Student: A lone arginine marks one end of the site, a long helix in the plasmid mobilization protein of Salinibacter ruber.

The target sequence is: MAKKDQQLTVRVSEEEKREIERRAGAAGRSVSRYLAEAGLSDDGQMEEEKRAELMEELGDILEELQAIGTNVNQIAYRLNARKPVPPEAVERAAEAVEQASDVVIEAIEEVA

The starting minibinder is: MSIEERMKKLIKAFEEQGDDPSPEEIIELLKALAEVREAEKKAPPEDRIEFFIIQIELLIQLAKRLKKLIEKRQ

Folding the sequences together gives this model.
């Protein structure tokens, strides 16, 4: 049996500390054991990697939404100025909004 | 009140509340998104652009809250 003679130190908020203590207690574990098991589990590492990917994806979709919004506002400006707007520009905007919607909805489902 | 006016008020309310996400807010935003998408599909062409703007704003609020939710669960 390997000796437990190493130490990890982490800083957490008061809210984080209370929640970690609650989860460890619910699992019948000390805080140290709970954190070690969570950090060593394949599910724990997968969850962290999945969260990092979701955060990056959400950042990317926010930038894309800004770009789509700029394009849609330009279409709105042209319509208000009574200038021609190609029908395909409207359909491309519709498709971009739908695709962005699918990305956001899928991310919500992964967090649930 | 028109659907456009109602959704603009909703978006403004969420912008003012946007620091602490809740499942209830996410559900409300999803219901609003679904309602606006249905209205957009039925809208005459001249009205579709405003619905795109509203959908984009709703999606931005959803994405921002989801990022906050993920950050808190870390």
């Amino acid at each position: 049996m390997a000796k437990k003679d190493q130490q990890l130190t982490v800083r957490v908020s008061e809210e984080e500390k209370r929640e970690i203590e609650r989860r460890a207690g619910a699992a019948g574990r000390s805080v140290s054991r709970y954190l070690a098991e969570a950090g060593l589990s394949d599910d724990g590492q997968m969850e962290e990697e999945k969260r990092a990917e979701l955060m990056e994806e959400l950042g990317d979709i926010l930038e894309e939404l800004q770009a789509i919004g700029t394009n849609v506002n330009q279409i709105a400006y042209r319509l208000n100025a009574r200038k021609p707007v190609p029908p395909e520009a409207v359909e491309r905007a519709a498709e971009a909004v739908e695709q962005a919607s699918d990305v956001v909805i899928e991310a919500i489902e992964e967090v649930a | 009140m028109s659907i456009e006016e109602r959704m603009k008020k909703l978006i403004k309310a969420f912008e003012e509340q946007g620091d602490d996400p809740s499942p209830e807010e996410i559900i409300e935003l999803l219901k609003a998104l679904a309602e606006v998408r249905e209205a957009e599909k039925k809208a005459p062409p001249e009205d579709r652009i405003e619905f795109f703007i509203i959908q984009i704003e709703l999606l931005i609020q959803l994405a921002k809250r989801l990022k906050k939710l993920i950050e808190k669960r870390q």

How do they meet?

Tutor: The binder's third helix lies along the target's, covering a mostly nonpolar surface that begins at that arginine, R51. Every structure and every effect on binding discussed here is predicted by computation, not measured. Each trial edits the working design, the best so far, and is compared with it.

Student: What does I60->Q do, midway along the third helix?

Tutor: Predicted affinity falls sharply. The isoleucine rests against target L62 and L65, and with glutamine the binder has no reliable placement. Those leucines probably make poor neighbours for a polar amide.

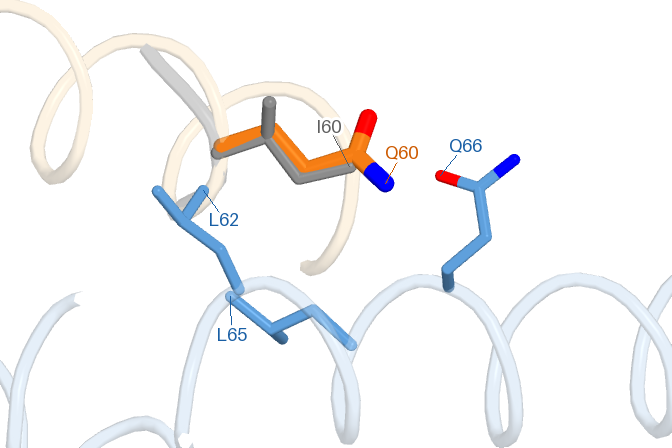
I60->Q overlaid on the earlier pose, with the old side chain gray, the new one orange, and target L62, L65 and Q66 blue. In every panel, a dashed line is a polar contact in that particular model; the text counts only contacts that most of the models share.

Student: And I49->F, near the start of that helix?

Tutor: The modelled interaction gets much weaker. Isoleucine nestles among target I75, A76, L79 and V90, whereas the variant finds no convincing pose. Phenylalanine is also hydrophobic, so the ring's size or shape is the likely problem.

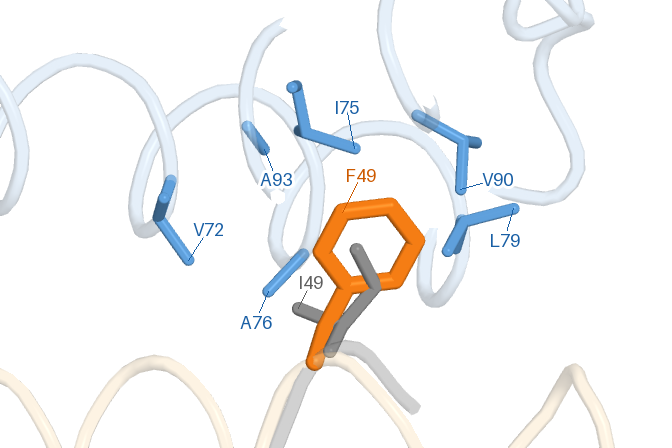
I49->F beside target I75, A76, L79 and V90.

Student: What about I56->L, two turns further on?

Tutor: Predicted affinity drops steeply. Leucine keeps target I68, V72 and V97 but loses L65 and G69, and binder I60 leaves target L62. Although new contacts appear elsewhere, moving the side chain's branch point seems to spoil the central fit.

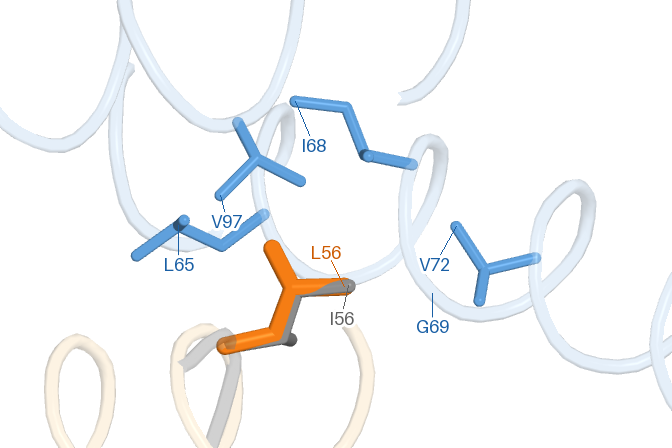
I56->L with target L65, I68, G69, V72 and V97.

Student: How do F52->R and K67->D fare together?

Tutor: They greatly weaken the modelled interaction. Binder F52 covers target V72, V90, A93 and A94, while K67 lies against target M55 and L58. After the edits, no dependable pose emerges. Either new charge could be costly on these nonpolar patches, and the trial cannot separate them.

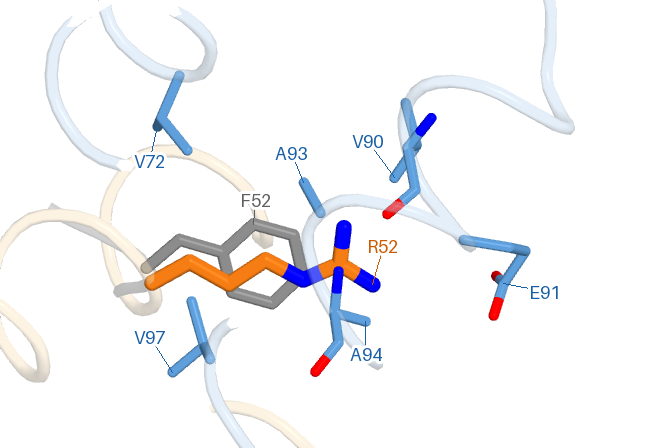
F52->R overlaid on the earlier pose, near target V72, V90, A93 and A94.

Student: What happens with K64->Q, also in the third helix?

Tutor: Predicted affinity rises, and the edit enters the working design. Both side chains touch target L62, so the contacts do not explain the gain. Removing a charge beside a leucine may help.

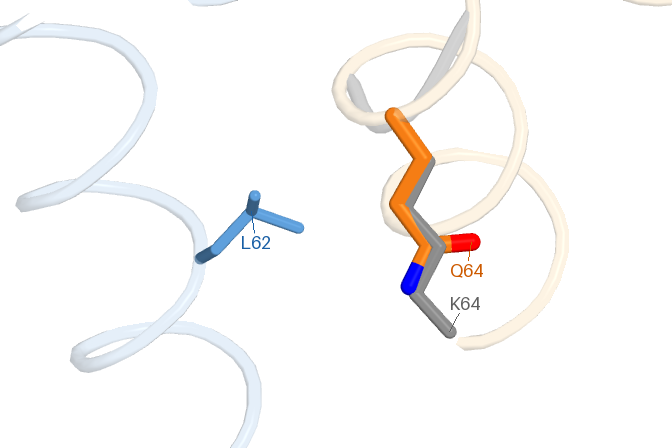
K64->Q next to target L62.

Student: And L59->M with R73->S?

Tutor: The modelled interaction becomes far weaker. Binder L59 reaches target L65, A100, S101 and V104, but methionine retains only L65. Serine loses the arginine's hydrogen bond to the backbone of target V111, presumably being too short. The whole binder shifts, and either edit could be responsible.

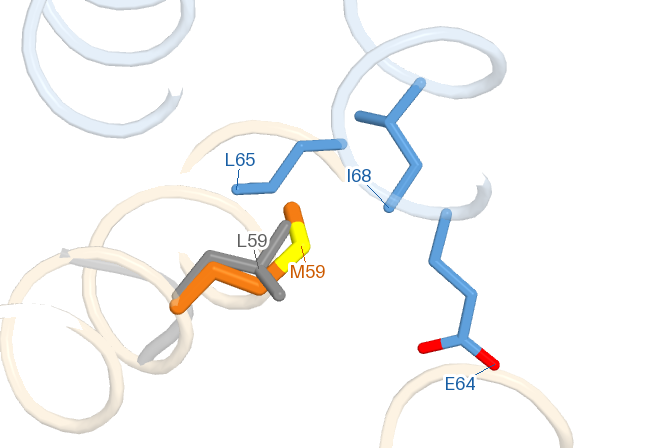
L59->M near target E64, L65 and I68, with the old binder overlaid on the new pose.

Student: What does I49->L give?

Tutor: A large fall in predicted affinity. The fit against target I75, A76, L79 and V90 gives way to an uncertain pose. Leucine matches isoleucine in size, which suggests that shape matters here, particularly branching close to the backbone.

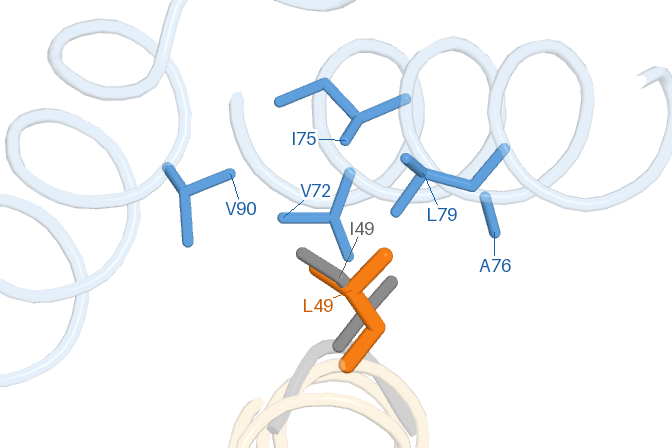
I49->L among target I75, A76, L79 and V90.

Student: How about Q74->S, at the binder's tail?

Tutor: Predicted affinity is essentially unchanged, and the working design keeps Q74. Glutamine leans on target R51, while serine only grazes target R51 and E16. That terminal contact appears to contribute little.

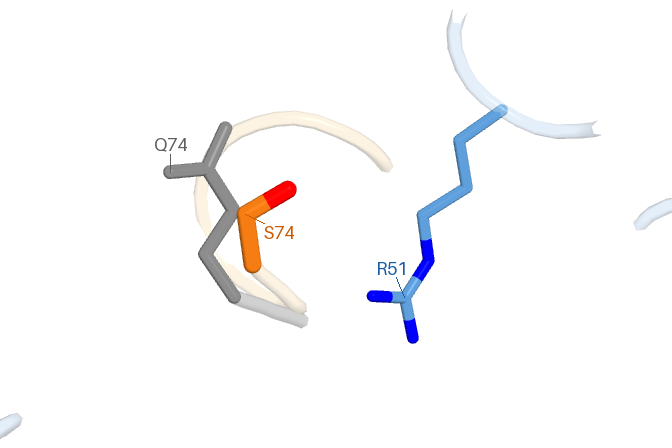
Q74->S beside target R51.

Student: What comes of I56->E with L59->M?

Tutor: The modelled interaction weakens greatly. Glutamate keeps only target G69, giving up L65, I68, V72 and V97, and binder I49 and I60 lose some packing too. Methionine this time preserves the leucine's partners. That points toward the charge on a hydrophobic surface, though neither edit is tested alone.

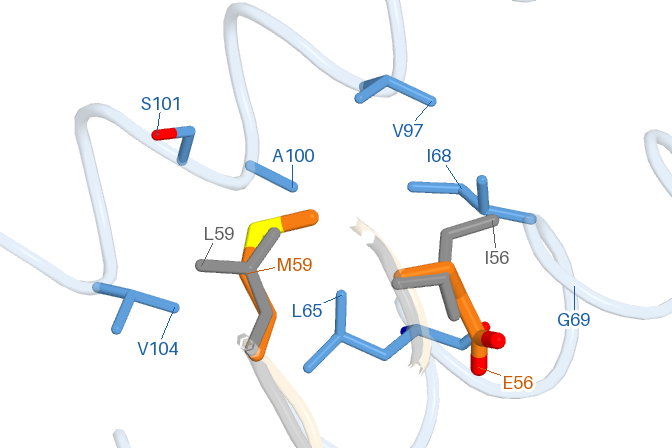
I56->E and L59->M with target L65, I68, G69, V97 and V104.

Student: And I49->W together with Q55->V?

Tutor: Predicted affinity falls a long way. Tryptophan touches target A76 and L79 but loses I75 and V90, while valine meets target V97 as glutamine does. Binder I56 and I60 also slip off target L65 and L62, respectively. The bulky ring may wedge the helices apart, but the valine could contribute.

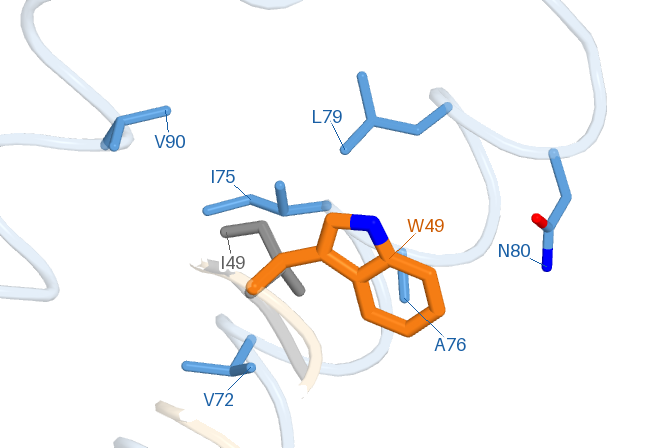
I49->W near target I75, A76, L79 and V90.

Student: What about I49->Y?

Tutor: The modelled interaction is much weaker. No trustworthy pose replaces the isoleucine's packing around target I75 and L79. As with the other aromatics, the ring probably fits this niche poorly.

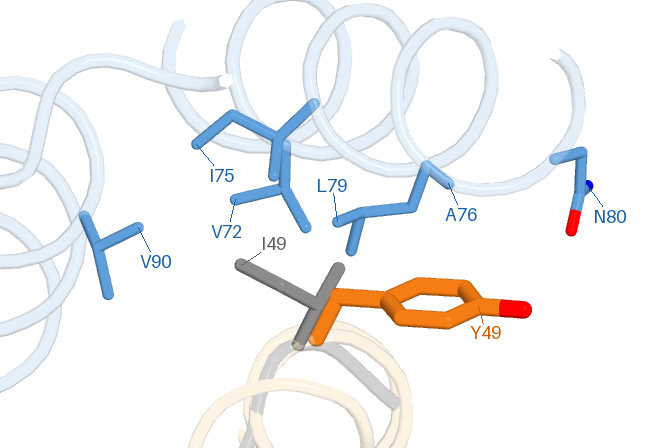
I49->Y with target I75, A76, L79, N80 and V90.

Student: How do A63->V and K67->Q do, a turn apart?

Tutor: The modelled interaction gets stronger, and both join the working design. Alanine touches only target L62, whereas valine also reaches target L58 and V104, plausibly filling spare hydrophobic space. Glutamine keeps the lysine's partners, target M55 and L58, without its charge. Packing also rearranges around binder I49 and I56, and neither edit can take sole credit.

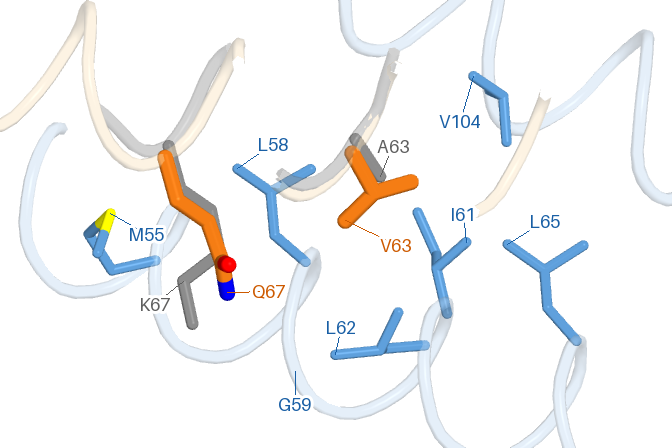
A63->V and K67->Q against target M55, L58, L62 and V104.

Student: What about I3->N, in the first helix, with I49->V?

Tutor: Predicted affinity falls. Binder I3 lies against target S101 and D102; asparagine keeps D102, touches target I105 and hydrogen-bonds to target E98. Valine holds target I75, A76 and L79, trading V72 for V90. It branches like isoleucine, which might explain a milder loss than with other edits at 49, but the paired edit clouds that reading.

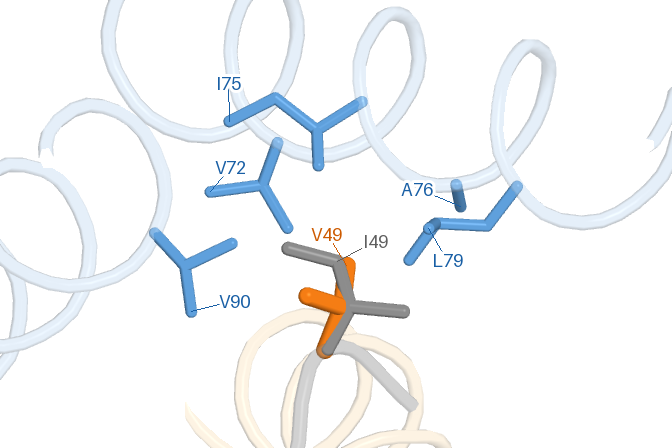
I49->V amid target V72, I75, A76, L79 and V90.

Student: And F14->M, also in the first helix, with I60->P?

Tutor: The modelled interaction gets far weaker. In the working design, F14 meets target I108 and A112, and I60 meets target L62 and L65. The variant cannot be placed with confidence. Proline tends to break helices, making it a likely cause, though losing the aromatic ring may matter too.

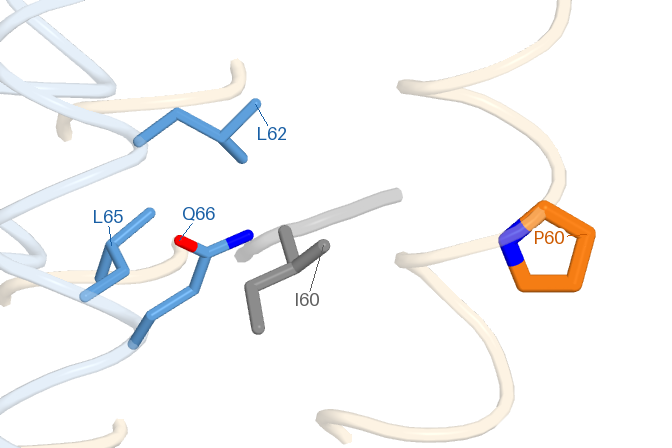
I60->P overlaid on the earlier pose, by target L62, L65 and Q66.

Student: What follows from F52->Y with I56->E?

Tutor: Predicted affinity drops heavily. Tyrosine retains target A94 but loses V72, A93 and V97. Glutamate sits by target L65 and G69, abandoning I68 and V97, and the salt bridge from binder R48 to target E91 disappears. Both edits bring polar groups onto nonpolar surface, where shedding water is probably costly.

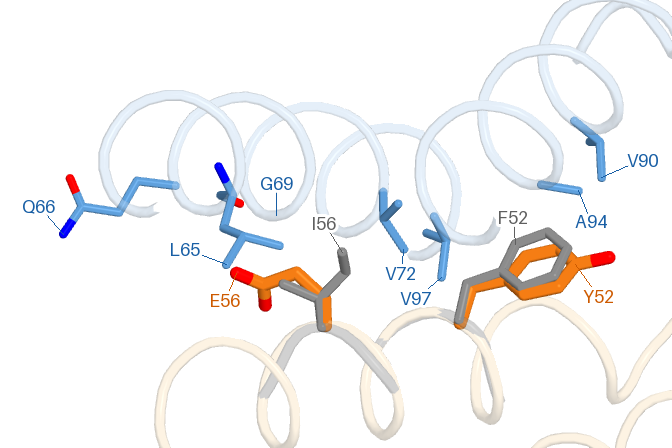
F52->Y and I56->E with target L65, G69, V72, A94 and V97.

Student: And L66->Q with Q74->S?

Tutor: Predicted affinity holds about level, so the working design stays as it is. Glutamine keeps target L58 but loses A107, I108 and V111, and position 74 only brushes target R51 either way. Binder I70 and R73 lose their packing and hydrogen bond with target V111. Meanwhile, binder L33 reaches target I105, and binder R37 touches target S101 and forms a salt bridge with D102. These second-helix gains may offset the losses.

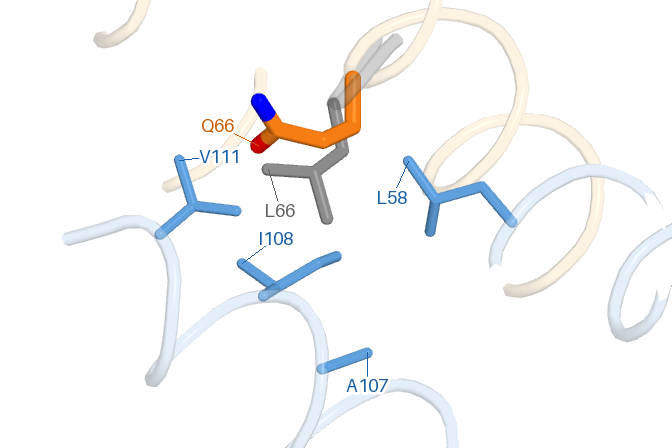
L66->Q beside target L58, A107, I108 and V111.

Student: Which design is best overall?

Tutor: The one carrying K64->Q, A63->V and K67->Q. Its predicted affinity is far above the starting design's, and its interface is modelled with confidence.

Its sequence is: MSIEERMKKLIKAFEEQGDDPSPEEIIELLKALAEVREAEKKAPPEDRIEFFIIQIELLIQLVQRLQKLIEKRQ

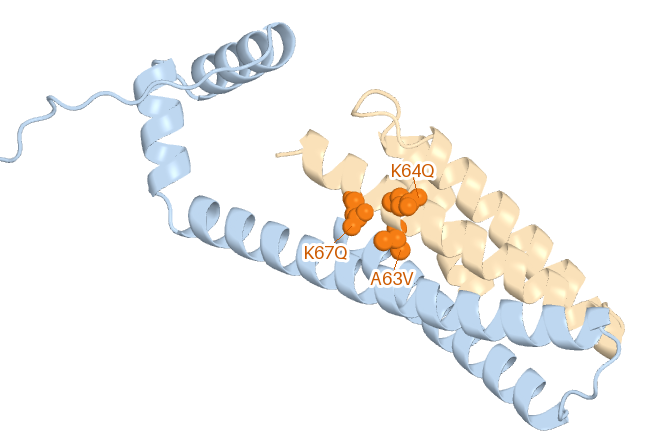
The final complex, with the target pale blue, the binder pale orange and side chains that differ from the start as orange spheres.

Student: So what does this target want from a binder?

Tutor: The predictions favor an unbroken helix with a closely fitted hydrophobic face, built on binder I49, F52, I56, L59 and I60. The evidence is clearest for the isoleucines, each edited alone, and at 49 and 56 even leucine is a poor substitute. Further along, they favor a small branched valine at 63 together with neutral glutamines at 64 and 67.

Around that core, binder R37 and R48 pair with target E98 and E91, binder R73 hydrogen-bonds to the target backbone, and the first helix covers target I105 and I108. Binder positions 66 and 74 appear more tolerant. What the predictions disfavor is an aromatic ring at 49, polar or charged replacements in the core, and probably proline within the contact helix.